The target was a DUF721 domain-containing protein from the Bacteroidota/Chlorobiota group, possibly a single domain of a longer chain. Its binding site was a largely helical surface that mixed aliphatic and aromatic side chains with several lysines. The binder was an antibody Fv.

Target sequence: MLSGFKSIKEVFENEPKLRGIRSVVKESLAVYDFFIIFPEFKKAVIPQKVEKKRLFLKIENPVWRNELKFKETEIVKKINSHFKTEIIKWIKFIS

Starting Fv: VH: EVQLLESGGGLVQPGGSLRLSCAASGFTFSDLYMNWVRQAPGKGLEWVSSIIVKSGITYYADSLKGRFTISRDNSKNTLYLQMNSLRAEDTAVYYCARDAYAALDIWGQGTLVTVSS VL: QSVLTQPPSASGTPGQRVTISCTGTSSDIGVVNLISWYQQLPGTAPKLLIYGNILRPSGVPNRFSGSKSGTSASLAISGLRSEDFADYYCGTFDPGKMRVVFGGGTRLEIK

The two are predicted to dock like this:
Amino acid sequence: MLSGFKSIKEVFENEPKLRGIRSVVKESLAVYDFFIIFPEFKKAVIPQKVEKKRLFLKIENPVWRNELKFKETEIVKKINSHFKTEIIKWIKFIS
Amino acid sequence: EVQLLESGGGLVQPGGSLRLSCAASGFTFSDLYMNWVRQAPGKGLEWVSSIIVKSGITYYADSLKGRFTISRDNSKNTLYLQMNSLRAEDTAVYYCARDAYAALDIWGQGTLVTVSS
Amino acid sequence: QSVLTQPPSASGTPGQRVTISCTGTSSDIGVVNLISWYQQLPGTAPKLLIYGNILRPSGVPNRFSGSKSGTSASLAISGLRSEDFADYYCGTFDPGKMRVVFGGGTRLEIK
């Protein structure tokens, strides 16, 4: 019958042959999911891009920028935990 | 199995209000975005609004000038669009769409809103 | 503001291959990184064809393929069939502005 349609998320997470999805695509999802992971940063942080496992975060407020620099390891860990693999190694904090 | 069903469209006069609903089935609202996208007759797709359904954080197209409000009721698995101060240029089919992996993977059938005097 | 530019029309003959382009600007670096493609058959809702630049959801035939180079993306449709007559849209997400952006659409005619 017609019950076989699966969501893109269900296929991505459960389909074994999609485990080899390119690293560049997964790295970009860190930007897309950023405010799902960190809703508290909506007003202070603008994720920009990922290059070579480096997540670029634009933070105009220098107090916020300095505070989040000290939390870089914690931020990277939470992102990688969300994706259940290492997709980001470090953060570039820009203004 | 995964389905979105819009309702609440219709004919409304300029300056009026209308509330659209989008009932989701086959999945539960979780850590994802839900979107409204509209399409004026004979025209292309235009993004209207997004919401992160868990946190309630919302985003809107600049062209709406604060006239529309996206919301959801997670207990009812339902997305809403409150449209106020409607104008003729708001005439369109309104789609709700689920957002996964930076793509709109599930779309409803759409509901037509006609703004005419 | 971010803009995705598509040709307004394209055409091909059954059995052949057609390519539809989608071009962004360099100022939209985050916007252009993940491109999706949608097919809209006459009188129907859009349907996802391609996500993550190159990936096909379950149920989309492998004759549909996506590619991306720099600020430009392409949808290729091989083995054209009469049922491929539709409007095709590219889309992306701009995380800096938290907005979804669509191209203007391409009407594909099958001759």
């Amino acid at each position: 019958m017609l019950s076989g349609f699966k969501s893109i998320k269900e296929v991505f997470e459960n389909e074994p042959k999609l485990r080899g999805i390119r690293s560049v695509v997964k790295e970009s999802l860190a930007v897309y999911d950023f405010f799902i992971i960190f809703p508290e940063f909506k007003k202070a942080v603008i994720p920009q891009k990922v290059e070579k496992k480096r997540l670029f975060l634009k933070i105009e407020n220098p107090v916020w920028r300095n505070e989040l620099k000290f939390k870089e390891t914690e931020i990277v860990k939470k992102i990688n935990s969300h994706f259940k693999t290492e997709i980001i190694k470090w953060i570039k904090f820009i203004s | 199995e995964v389905q979105l069903l819009e309702s609440g469209g219709g004919l409304v006069q300029p300056g009026g209000s209308l509330r659209l609903s989008c009932a989701a089935s086959g999945f539960t609202f979780s850590d994802l975005y839900m979107n409204w996208v509209r399409q004026a007759p004979g025209k292309g797709l235009e993004w209207v609004s997004s919401i992160i359904v868990k946190s309630g954080i919302t985003y809107y197209a600049d062209s709406l000038k604060g006239r529309f409000t996206i919301s959801r009721d997670n207990s009812k698995n339902t997305l809403y669009l409150q449209m106020n101060s409607l104008r003729a240029e708001d005439t369109a089919v309104y789609y709700c769409a689920r957002d996964a992996y930076a793509a709109l993977d599930i779309w409803g059938q759409g509901t037509l809103v006609t703004v005419s005097s | 503001q971010s803009v995705l530019t598509q040709p307004p029309s394209a055409s091909g003959t059954p059995g052949q291959r057609v390519t539809i382009s989608c071009t962004g600007t360099s100022s939209d670096i985050g916007v252009v990184n993940l491109i999706s493609w949608y097919q809209q058959l006459p009188g129907t809702a859009p349907k996802l064809l391609i996500y993550g630049n190159i990936l096909r959801p379950s149920g989309v035939p492998n004759r549909f393929s996506g590619s991306k180079s720099g600020t430009s993306a392409s949808l290729a449709i091989s083995g054209l069939r009469s049922e491929d007559f539709a409007d095709y849209y590219c889309g992306t997400f701009d995380p800096g502005k938290m907005r979804v952006v669509f191209g203007g659409g391409t009407r594909l005619e099958i001759k």

Every structure and outcome described here came from computation, and none from experiment. Numbering is sequential along each chain. Binder residues are marked VH or VL, and residues without a chain label belong to the target. Each variant was built on the best design so far, the incumbent, and compared with it.

The first variant was VH Y59R + VH D105N. VH Y59 had rested against target K42, and VH D105 against target I8. The pair underperformed in silico and was dropped. The pose shifted, bringing VH N105, VL L48 and VL P57 onto F5, while VH R59 only grazed K42. An arginine beside a lysine may have been unfavorable, although neither mutation was tested alone.

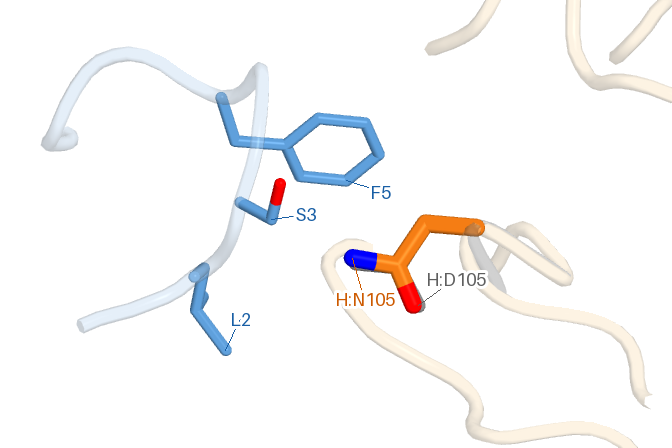
VH D105N near target L2, S3 and F5, with the old binder laid onto the new pose (old side chain gray, new orange, target residues blue). The close-ups each come from a single predicted structure, whose polar contacts are dashed; the text goes by what most predictions agree on, which may be fewer bonds.

VH Y101L replaced a CDR-H3 tyrosine that lay against I8, K9, F12 and L29. Predicted binding was essentially unchanged, and the incumbent stayed. In a shifted pose, the leucine touched F5 and I8. VH D99 lost its hydrogen bond to Y32, while VL L34 gained a backbone hydrogen bond to that residue, so gains and losses may have canceled.

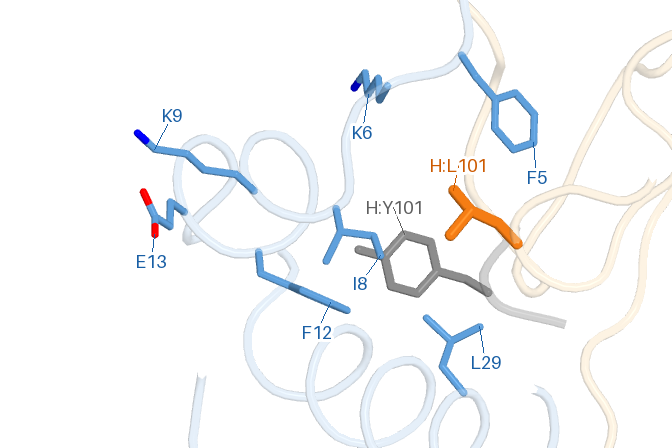
VH Y101L with target F5, I8, K9, F12 and L29.

VL V31R altered a CDR-L1 residue with no steady target contact. It was predicted to boost binding and became the incumbent. The pose moved, but the arginine found no consistent partner either, so direct contacts did not explain the gain.

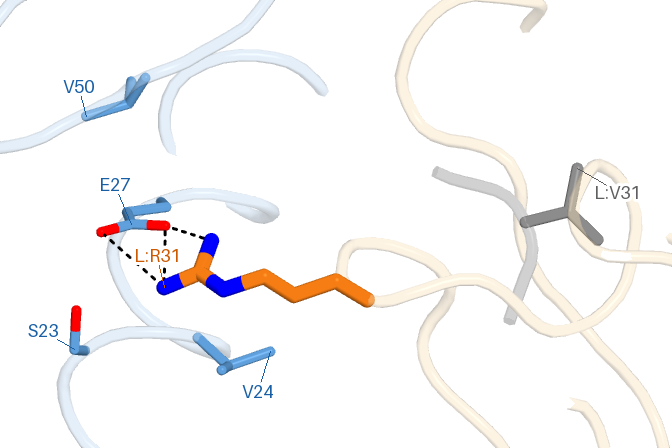
VL V31R near target S23, V24, E27 and V50, with the old binder laid onto the new pose.

In VH Y59N + VL L55K, the tyrosine had contacted K42 and the leucine L18. This variant was predicted to weaken binding severely and was discarded. It yielded no reliable model of the complex. Placing a charge against hydrophobic L18 was a plausible cause, but the loss of the VH tyrosine could also have contributed.

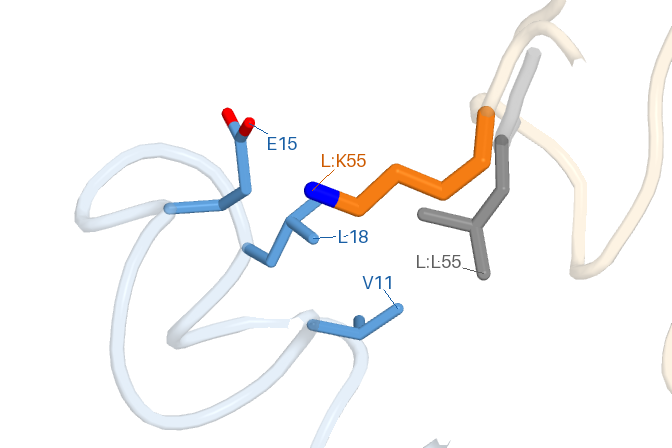
VL L55K near target V11, E15 and L18, with the variant laid onto the earlier design's pose.

Next came VH D99N + VL V32F. The aspartate had packed against target Y32 and hydrogen-bonded to it, and the valine had made a backbone hydrogen bond to S28. The combination underperformed in silico and was not kept. VH N99 had no stable contact, and VL F32 lay against K49 instead. Giving up two hydrogen bonds probably cost more than the new packing returned.

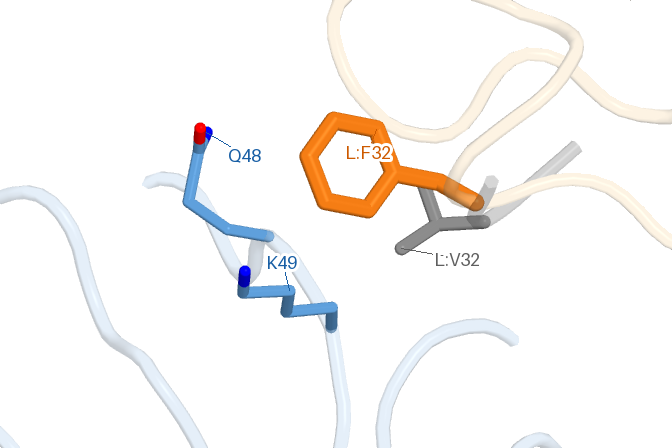
VL V32F near target Q48 and K49, with the old binder laid onto the new pose.

VL L34Y + VL G96I enlarged a leucine that sat against V25, S28 and L29, and a glycine with no regular contact. Predicted binding diminished sharply, leaving the incumbent in place. No trustworthy pose emerged. The tyrosine may have been too bulky for the helix face, or the isoleucine may have strained CDR-L3, since glycine permits backbone angles that branched residues resist.

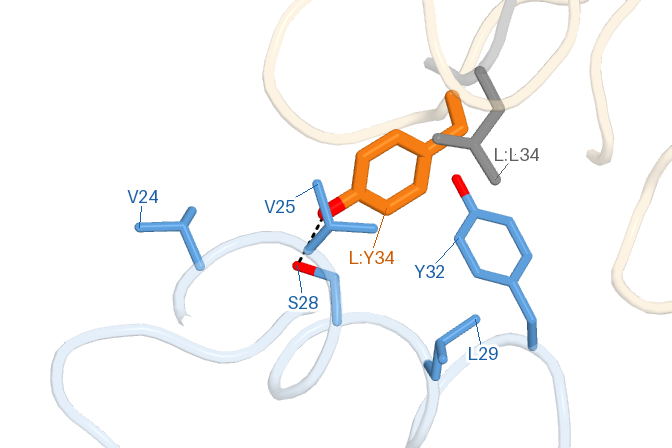
VL L34Y with target V24, V25, S28, L29 and Y32.

VH D31N + VH D99S exchanged two aspartates, the first touching I36 and the second hydrogen-bonded to target Y32. The variant outperformed the incumbent in silico and replaced it. VH N31 kept its packing and added a hydrogen bond to the I36 backbone, while VH S99 preserved both interactions with Y32. An amide can donate a hydrogen bond to a backbone carbonyl, which a carboxylate cannot, and this may have contributed.

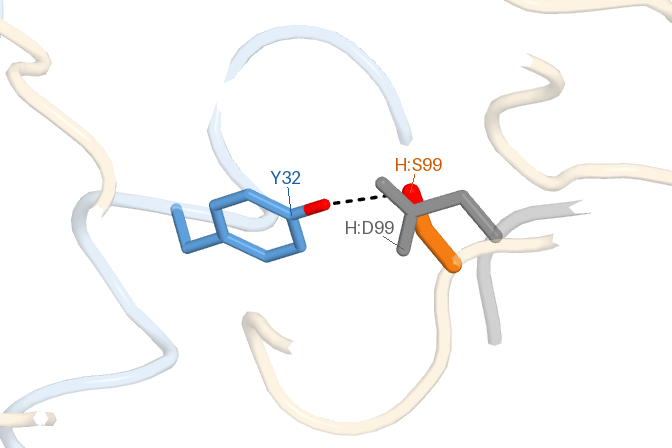
VH D99S with target Y32.

VH A100L + VL F93W changed an alanine without lasting contacts and a phenylalanine that lay against target Y32. Together they were predicted to strengthen binding, and both were carried forward. VH L100 reached I8, as did VL P57, and VL W93 covered target V31 as well as Y32. Burying more hydrophobic surface was the likely benefit, though each mutation's share was unknown.

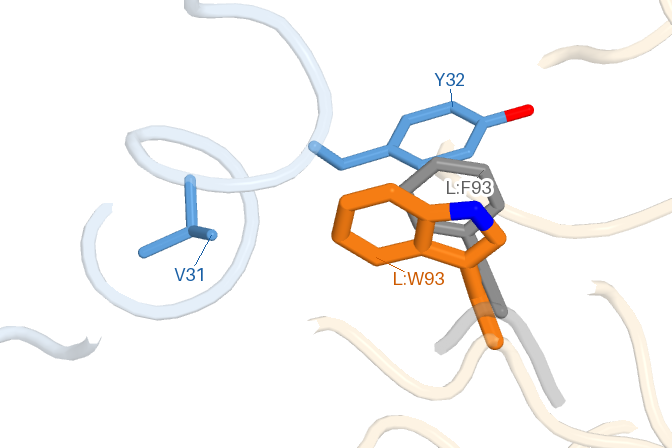
VL F93W with target V31 and Y32.

In VH Y33W + VL L55V, the tyrosine had packed against Y32 and I36 and hydrogen-bonded to the Y32 backbone. The leucine by then spanned F12, L18 and I21. The pair underperformed badly in silico and was rejected. VH W33 retained only the Y32 packing, and VL V55 only L18. Tryptophan lacks the tyrosine hydroxyl and valine is shorter than leucine, so both sites probably suffered.

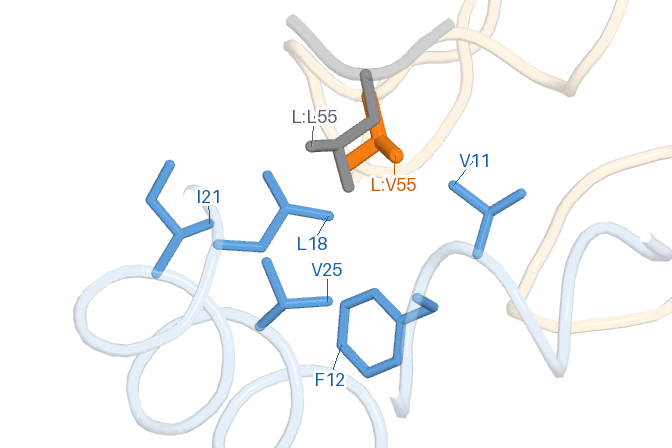
VL L55V with target V11, F12, L18, I21 and V25.

VH N31I + VH Y101W replaced the asparagine bonded to the I36 backbone and the tyrosine that contacted I8, K9, F12 and L29, and at that stage also hydrogen-bonded to E13. The variant was predicted to diminish binding greatly and was set aside. VH I31 still touched I36, without the hydrogen bond. In a displaced pose, VH W101 met F5, S7, I8, V11, V25 and L29, while VH L100 and VL Y51 left I8 and VL L55 left F12. The new contacts apparently did not make up for those disrupted.

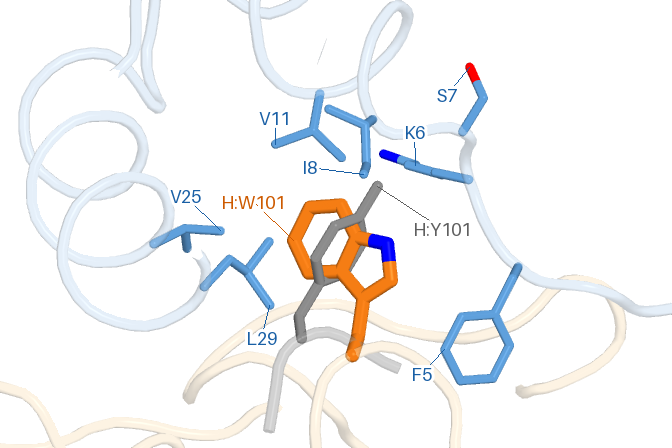
VH Y101W with target F5, S7, I8, V11, V25 and L29.

VH S55Y + VL Y51F altered a serine beside P39 and a framework tyrosine against I8. Binding was predicted to weaken, so neither was retained. VH Y55 extended its contacts to I36 and VL F51 to V11, but VH N31 lost its bond to the I36 backbone. The added ring may have crowded that bond out.

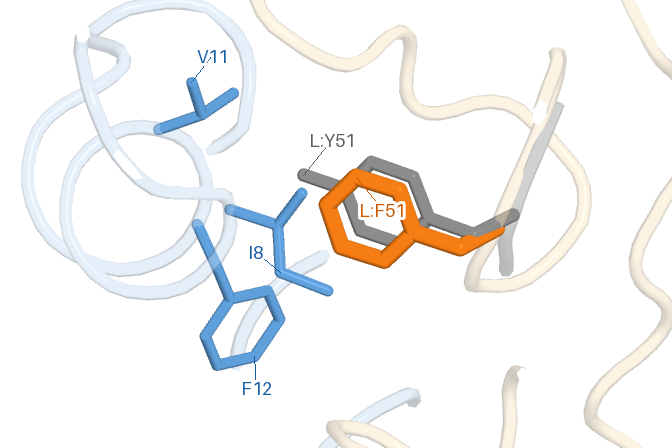
VL Y51F with target I8, V11 and F12.

VL Y51F + VL G52E paired the same mutation at the I8 contact with one at a glycine that just brushed V25. This variant underperformed by a wide margin in silico and was dropped. The pose changed, with VL F51 still on I8 and VL E52 skimming V25 and L29. A carboxylate beside these nonpolar residues was probably costly, although a penalty from the missing tyrosine hydroxyl could not be excluded.

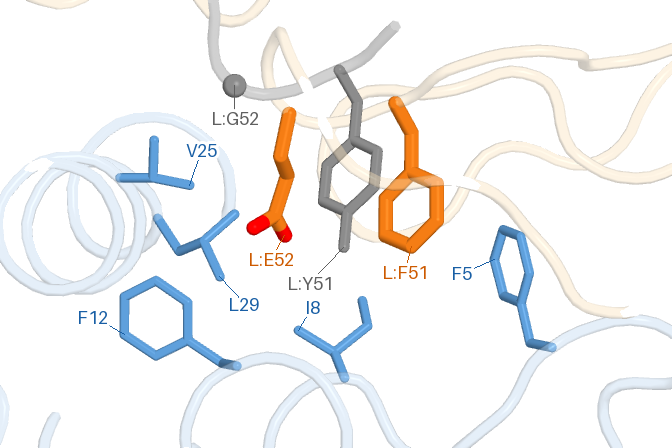
VL Y51F + VL G52E with target F5, I8, F12, V25 and L29.

VL V100T changed a CDR-L3 valine that had no persistent target contact. It performed about as well as the incumbent in silico and was not adopted. The threonine, similar in shape, likewise stayed clear of the target.

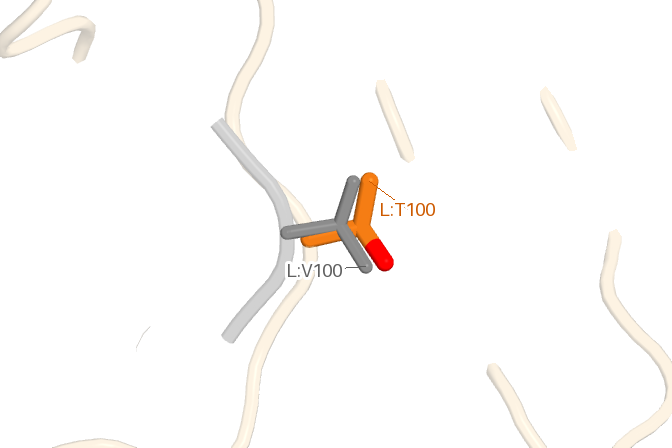
VL V100T, with no target residue close enough to be drawn.

VH N31G removed the side chain that packed against I36 and hydrogen-bonded to its backbone. The mutation was predicted to diminish binding, and the asparagine stayed. Glycine scarcely reached I36, and a new contact between VH L100 and K9 did not compensate. This single change supported the inference that the asparagine itself was useful.

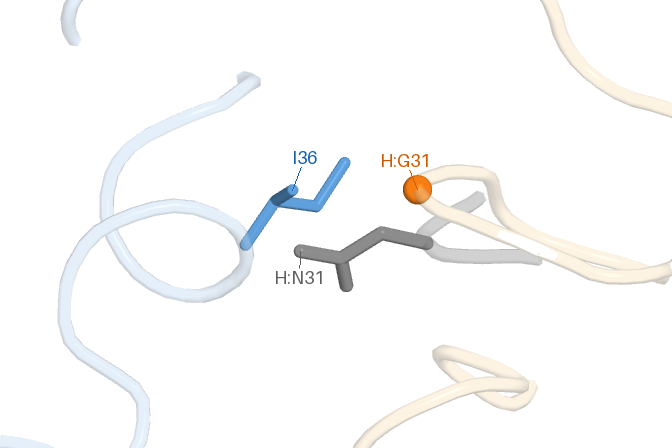
VH N31G with target I36.

In VL D28N + VL P57A, the aspartate had lacked steady contacts and the proline had touched I8. The pair was predicted to boost binding and became the incumbent. VL N28 remained without a partner, and VL A57 kept I8. Elsewhere, VL V32 settled against S28, and VL N33 packed against V24 and made a backbone hydrogen bond to S28. The contacts of VL L34 with V25, VL S58 with F5 and VL W93 with V31 were lost. The benefit may therefore have been indirect, through a reseating of CDR-L1.

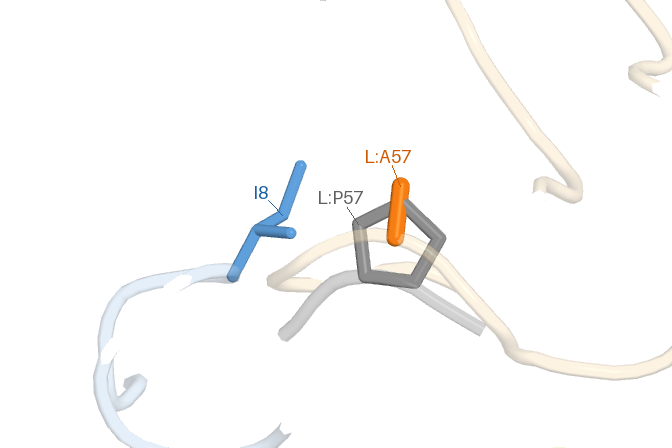
VL P57A with target I8.

VH Y101R put a charge in place of the ring lying against I8, K9, F12 and L29. It underperformed in silico and was not kept. The arginine formed a salt bridge with E13 but retained only the L29 packing. VH L100 and VL A57 also lost I8, and VL Y51 lost F12. The ion pair seemingly could not repay the loosening of this hydrophobic cluster.

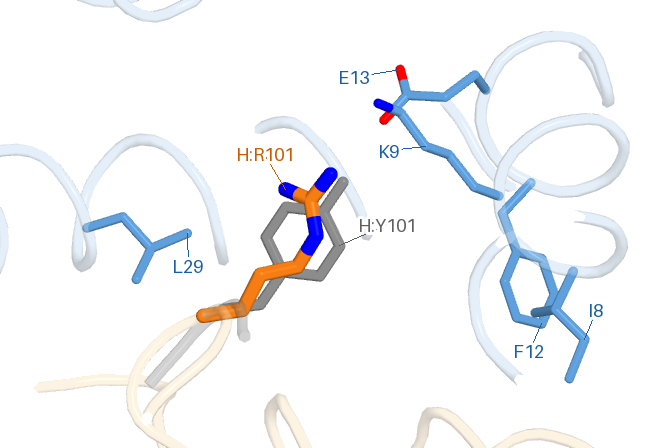
VH Y101R with target I8, K9, F12, E13 and L29.

VH A102Y enlarged an alanine that sat against target Y32. It was predicted to weaken binding markedly, and the alanine was retained. The tyrosine touched L29 as well as Y32, but the pose shifted. Despite some gains elsewhere, VH Y101 lost F12, VL R31 lost K49 and VL V32 lost S28. The ring probably needed more room than the site offered.

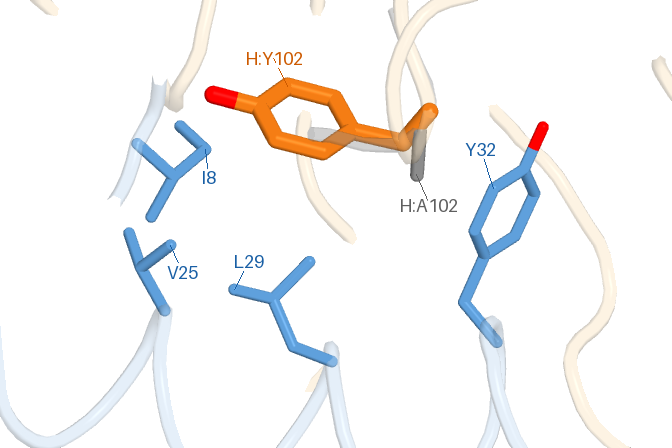
VH A102Y with target I8, V25, L29 and Y32.

The best design overall carried VH D31N + VH D99S + VH A100L and VL D28N + VL V31R + VL P57A + VL F93W. It far outperformed the starting Fv in silico, and its interface was modeled with confidence.

Final Fv: VH: EVQLLESGGGLVQPGGSLRLSCAASGFTFSNLYMNWVRQAPGKGLEWVSSIIVKSGITYYADSLKGRFTISRDNSKNTLYLQMNSLRAEDTAVYYCARSLYAALDIWGQGTLVTVSS VL: QSVLTQPPSASGTPGQRVTISCTGTSSNIGRVNLISWYQQLPGTAPKLLIYGNILRASGVPNRFSGSKSGTSASLAISGLRSEDFADYYCGTWDPGKMRVVFGGGTRLEIK

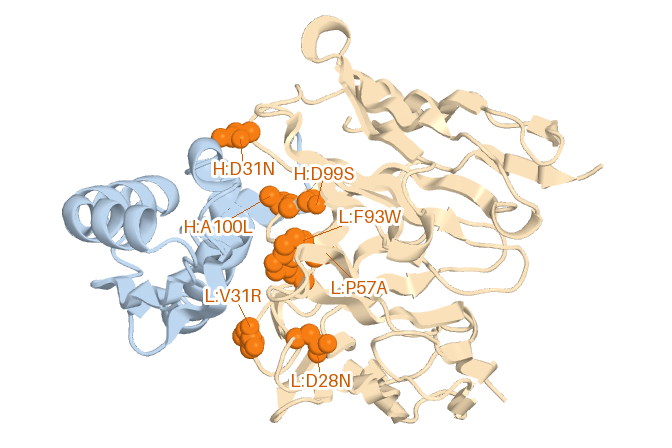
The final complex, with the target pale blue, the binder pale orange and the side chains that differ from the start as orange spheres.

The predictions favored a binder that covered two neighboring regions of this target. The hydrophobic patch of I8, F12, L18, I21 and L29 suited nonpolar or aromatic partners: VH L100, VH Y101, VL Y51 and VL L55. Leucine was tolerated at VH 101 when tried on the starting design. The helix bearing S28, Y32, F35 and I36 called for packing combined with hydrogen bonds. Target Y32 was enclosed by VH Y33, the small hydroxyl-bearing VH S99, the compact VH A102 and the aromatic VL W93. VH N31 bonded to the I36 backbone, VH I52 and VL M98 covered F35, and CDR-L1 held S28, with VL R31 finally resting against Q48 and K49.

The predictions disfavored charges against the hydrophobic patch, even with a salt bridge available, as well as a bulky residue at VH 102 and the loss of hydrogen bonds along the helix. With less certainty, because these mutations came in pairs, they also argued against enlarging VL L34, shortening VL L55 or putting tryptophan at VH 101. Larger side chains were favored only where the surrounding contacts survived.